Researcher: A histidine on one strand, with acidic loops and other histidines nearby, marks this site on a cupin type-2 domain-containing protein. The target sequence is: MVSLQSLDDLEGEPHAELFPGEEPQTIRLSLDEGEEIAPHQHPDRQIVFHQLSGAVDVTLGEETYELSPGDVARFDGDQYVSPKARSDSEALLVLAPREE

The starting antibody Fv is: VH: EVQLQESGPSLVKPSQTLSLTCSVTGDSITSYSSSWIRKFPGNKLEYMGYISTKGRTYYHPSLKSRISITRDTSKNQYYLQLNSVTTEDTATYYCARQYDDYWGQGTSVTVSS VL: DIVLTQSPATLSVTPGDSVSLSCRASQSVLGMLHWYQQKSHESPRLLIKYGSQLASGIPSRFSGSGSGTDFTLSINSVETEDFGMYFCQQTLFPPYTFGGGTKLEIK

Modeller: Nothing here has been made or assayed, so structures and binding effects alike are predictions. Numbering runs sequentially along each chain. Binder residues are called heavy or light, and all others belong to the target. That histidine is H15, and the third light-chain loop lies against it. Other light loops cover H40 and H42, while the second heavy loop faces acidic E13, D32 and D88.

Researcher: Is it true that S to Y at heavy position 33, with L to I at light position 30, leaves binding unaffected?

Modeller: Yes, predicted binding is essentially unchanged. Heavy S33 has no stable contact, whereas tyrosine reaches E13 and hydrogen-bonds to it. Light I30 keeps the leucine's contact with H42 but loses L95. A gain and a loss may cancel, and neither mutation is kept.

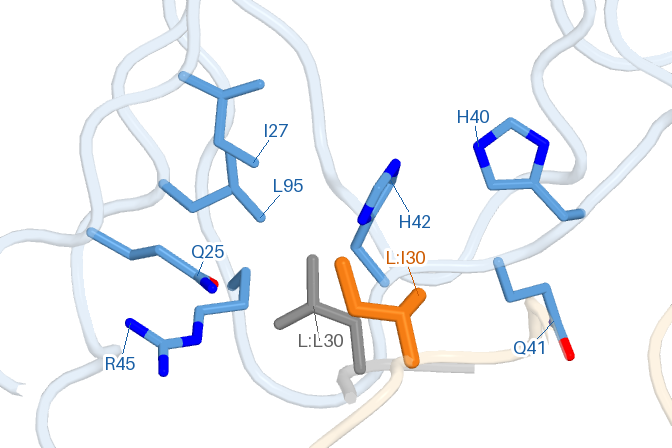
Light L to I at position 30 near target H42 and L95, with the old side chain gray, the new one orange and target residues blue. Only one of the repeated predictions is pictured each time, with dashes for its possible hydrogen bonds; some don't hold up in repeat predictions, and the text doesn't count them.

Researcher: Would P to V at light position 94 bind less well than the running best?

Modeller: No, it is predicted to bind better. In the third light loop, proline rests against G12, and valine touches E11 as well. Removing the proline ring also frees the backbone, which may help it fit this target loop. Light V94 is carried forward.

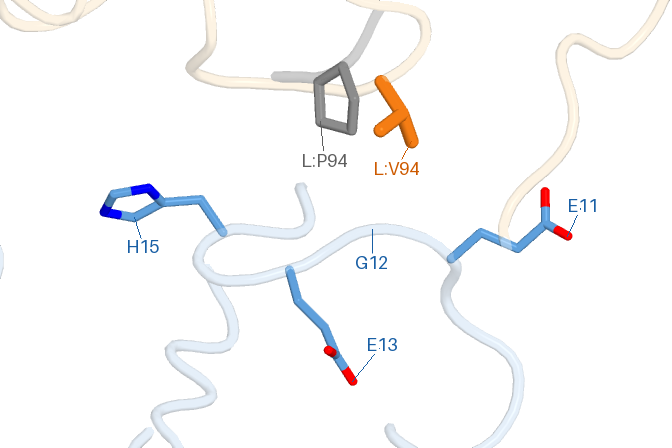
Light P to V at position 94, with target E11, G12, E13 and H15.

Researcher: Label L to F at light position 92 as gain, loss or neutral.

Modeller: A predicted loss. Leucine lies against H15, and phenylalanine keeps that contact while adding I27. The contacts do not explain the drop, though the ring may compete with neighbouring light F93, which touches the same residues. The leucine stays.

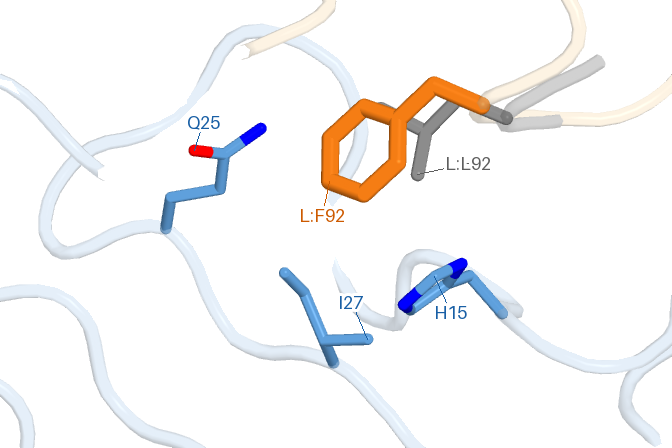
Light L to F at position 92, with target H15, Q25 and I27.

Researcher: Is L to S at light position 30, with F to Y at light position 93, bad news for binding?

Modeller: Yes, binding is expected to fall. Light L30 touches L95, and light F93 spreads across H15, A16, E17 and I27. The variant has no reliably predicted placement, so its contacts are unknown. Both mutations add polarity beside hydrophobic target residues, but neither can be blamed alone. Both are dropped.

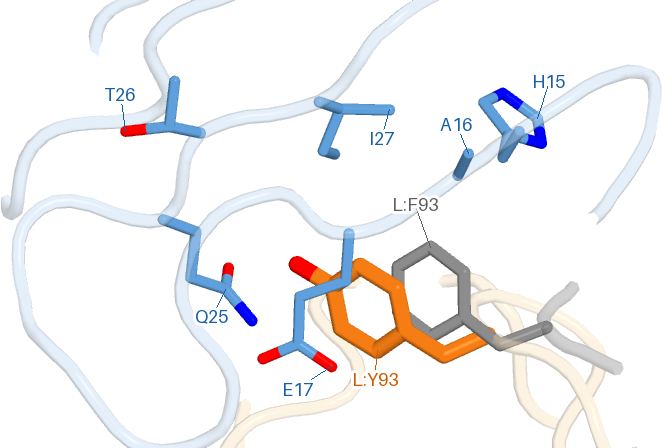
Light F to Y at position 93, with target H15, A16, E17 and I27.

Researcher: Gain, loss or no change from R to K at heavy position 56, with Y to P at light position 96?

Modeller: A large predicted loss, again without a trustworthy pose. In the running best, heavy R56 forms salt bridges with E13 and D32, and light Y96 hydrogen-bonds to the E13 backbone. Lysine offers fewer hydrogen-bond donors than arginine, and proline offers none, so the hold on E13 may suffer from both sides. The pair is discarded.

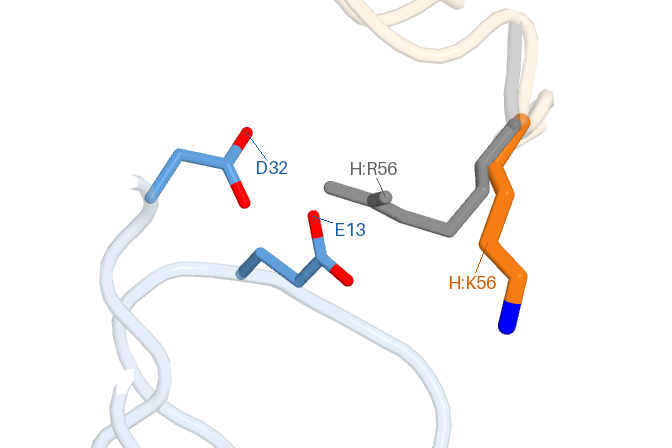
Heavy R to K at position 56, laid onto the earlier design's pose, with target E13 and D32.

Researcher: Would S to F at heavy position 33 be preferred over the running best?

Modeller: Yes, its computed binding is better. This position in the first heavy loop goes from no lasting contact to a ring against E13, probably filling space that serine leaves empty. Tyrosine reaches there too, but its accompanying mutation prevents a clean comparison. Heavy F33 is kept.

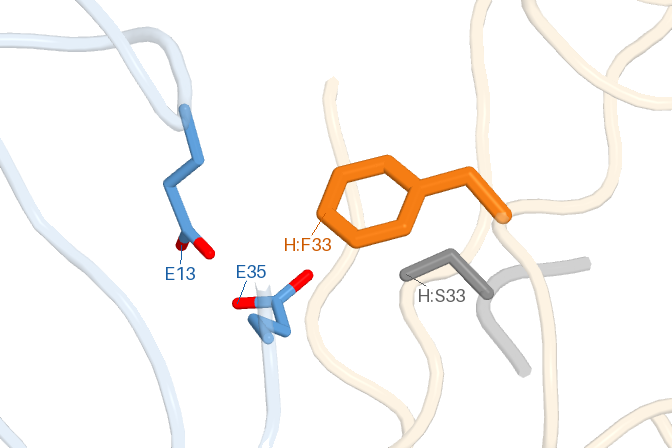
Heavy S to F at position 33, with target E13 and E35.

Researcher: Is binding indifferent to M to F at light position 32?

Modeller: No, it is predicted to rise. Methionine, in the first light loop, touches only H40. Phenylalanine meets H15, I37 and H40, and a broad, rigid ring plausibly suits a patch of histidine rings and hydrocarbon. Light F32 joins the running best.

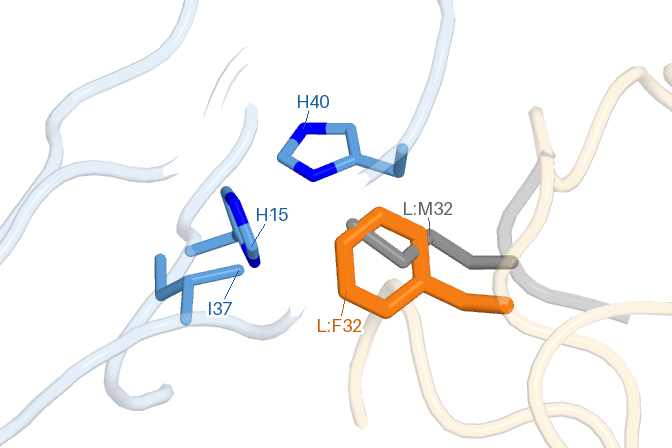
Light M to F at position 32, with target H15, I37 and H40.

Researcher: Would Y to K at heavy position 58, with Q to R at light position 27, bind less well?

Modeller: Yes, far less well in the prediction. Heavy K58 replaces the tyrosine's packing against E11 with a salt bridge, and light R27 forms another with E17, which glutamine only grazes. Light V94 loses G12, although other contacts appear. This does not account for so large a fall, but exposed salt bridges often repay little of the cost of shedding water. Neither mutation stays.

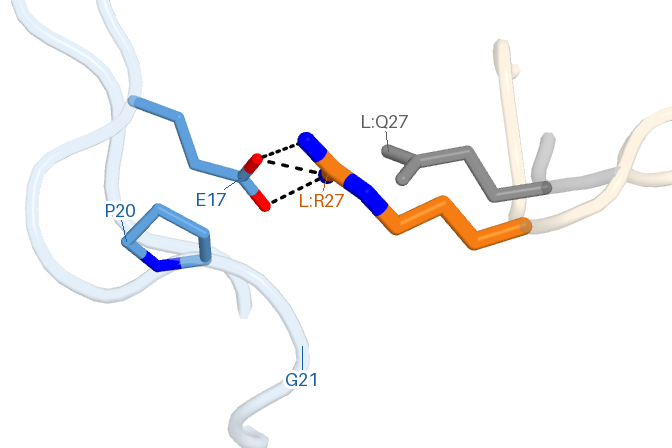
Light Q to R at position 27, with target E17, P20 and G21.

Researcher: How would you label F to S at light position 93: gain, loss or neutral?

Modeller: A predicted gain. Serine gives up the ring's packing across H15, A16, E17 and I27 for a hydrogen bond to E17. Light S28 now hydrogen-bonds to Q25 and light Q27 reaches G21, while contacts with I37, A38 and H15 are lost elsewhere. The smaller residue may let the light loops settle more comfortably. Light S93 is carried forward.

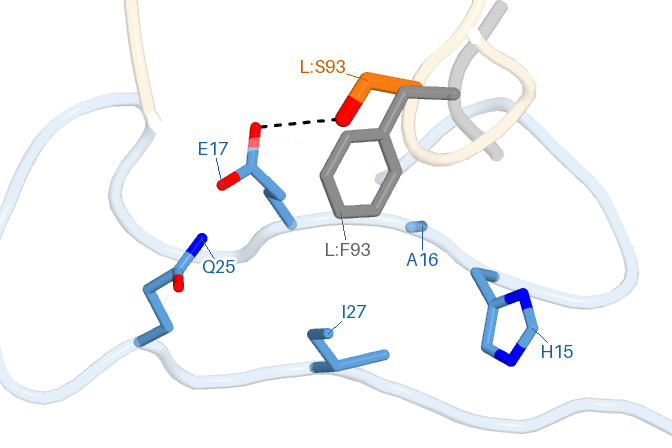
Light F to S at position 93, with target H15, A16, E17, Q25 and I27.

Researcher: Is R to K at heavy position 56, on its own, bad news?

Modeller: Yes, modelled binding drops. Lysine keeps the salt bridge to E13 but loses the one to D32. Arginine's wide, flat tip can span neighbouring carboxylates, so shape appears to matter as well as charge. Heavy R56 remains.

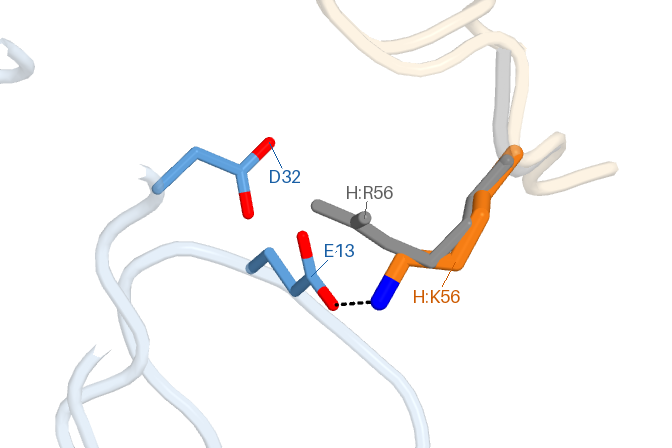
Heavy R to K at position 56, with target E13 and D32.

Researcher: Gain, loss or no change from G to E at light position 31, with L to F at light position 92?

Modeller: A computed gain, and both are kept. Glycine hardly reaches Q41 and H42, whereas light E31 hydrogen-bonds to H42 and lies against it and P43. Light L92 touches E17 and I27; phenylalanine covers H15 and I27, and its backbone hydrogen-bonds to H15. The pose shifts, moving heavy F33 from E13 to E35 and breaking the hydrogen bonds of heavy Y50 and heavy T53. Since the same phenylalanine is unfavourable in the earlier setting, its value may depend on light E31 or on the room left by light S93.

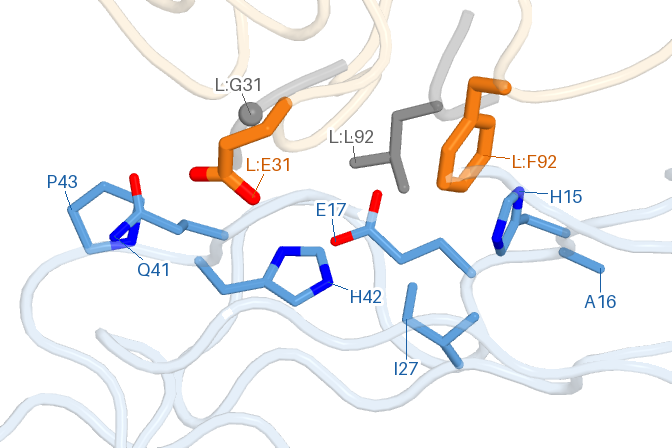
Light L to F at position 92 and G to E at position 31, with target H15, I27, H42 and P43.

Researcher: Would E to F at light position 31, with F to L at light position 92, be preferred?

Modeller: No, the running best is predicted to bind far better. Light F31 still touches H42 and P43, but its side chain cannot hydrogen-bond. Light L92 trades H15 and I27 for E17, losing the backbone bonds. The pose shifts and earlier heavy-chain contacts return, which suggests these positions together help set the binder's orientation. Both mutations are dropped.

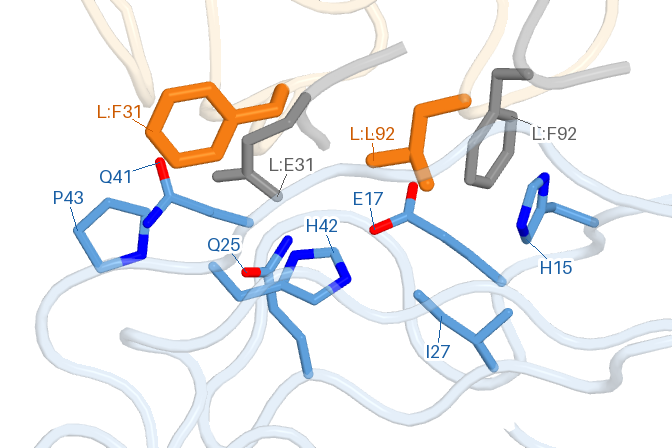
Light F to L at position 92 and E to F at position 31, with target H15, E17, I27, H42 and P43.

Researcher: Is it true that Y to F at heavy position 50, with T to I at heavy position 53, makes no difference?

Modeller: No, binding is expected to rise. Heavy position 50 stays marginal, brushing E13 instead of D32. Threonine only skims E33 and G34, while heavy I53 settles against G34, whose lack of a side chain leaves backbone accessible. Heavy S52 gains a hydrogen bond to D32, heavy K54 takes over the D88 salt bridge from heavy R56, and that arginine regains E13. The mutations cannot be credited separately, and both go forward.

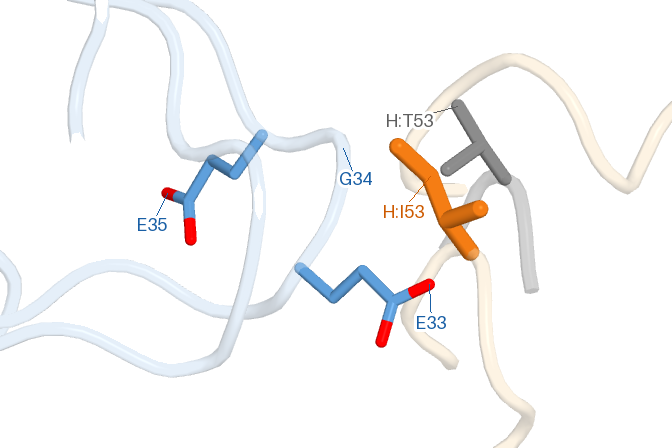
Heavy T to I at position 53, with target E33, G34 and E35.

Researcher: Would Y to D at heavy position 32 bind less well?

Modeller: No, about as well by prediction. Neither side chain makes a persistent target contact. Elsewhere, heavy R56 gains E35 and heavy Y99 gains E36, while heavy S52 loses D32 and heavy I53 loses G34, changes that may balance. The tyrosine stays.

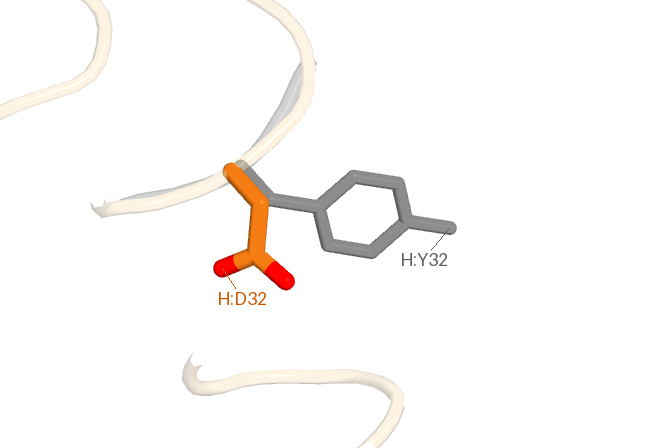
Heavy Y to D at position 32, with no target residue near enough to draw.

Researcher: Label Y to P at light position 50, with F to V at light position 92.

Modeller: A large predicted loss. Light Y50, in the second light loop, covers I37, A38 and H40, whereas proline scarcely reaches P39. Light V92 keeps the backbone bonds and packing at H15 but loses I27. Light E31 also loses its bond to H42. Removing both rings probably strips too much contact surface, and neither mutation is kept.

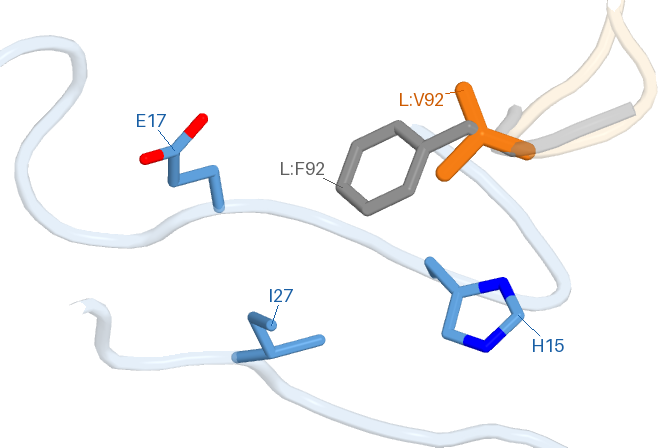
Light F to V at position 92, with target H15, E17 and I27.

Researcher: Which design is best overall, and what does this target want?

Modeller: The best carries heavy F33, F50 and I53 with light E31, F32, F92, S93 and V94. It is predicted to bind far better than the start, with a confidently modelled interface. Its sequence is: VH: EVQLQESGPSLVKPSQTLSLTCSVTGDSITSYFSSWIRKFPGNKLEYMGFISIKGRTYYHPSLKSRISITRDTSKNQYYLQLNSVTTEDTATYYCARQYDDYWGQGTSVTVSS VL: DIVLTQSPATLSVTPGDSVSLSCRASQSVLEFLHWYQQKSHESPRLLIKYGSQLASGIPSRFSGSGSGTDFTLSINSVETEDFGMYFCQQTFSVPYTFGGGTKLEIK

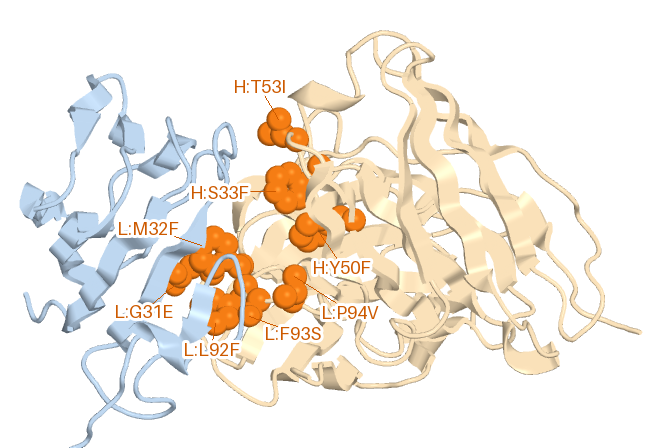
The final complex, with the target pale blue, the binder pale orange and side chains that differ from the start as orange spheres.

Modeller: The predictions favor aromatic rings around the target's histidines: light F32 against H15, H40 and H42, light Y50 over I37, A38 and H40, and light F92 on H15 and I27. The last is favored in company with light E31, which hydrogen-bonds to H42, and small light S93. Light S93 and light V94 bond to the backbone of the E13 to H15 stretch, while light L30 covers I27 and L95.

On the acidic side, they favor heavy R56 spanning E13 and D32, heavy K54 pairing with D88, and hydrophobic heavy F33 and I53 against E35 and G34. They count against lysine at heavy position 56, and against the paired mutations that put proline in place of contacting tyrosines or remove light F92. Adding positive charge merely because a glutamate is near earns no predicted reward in the variant that does so.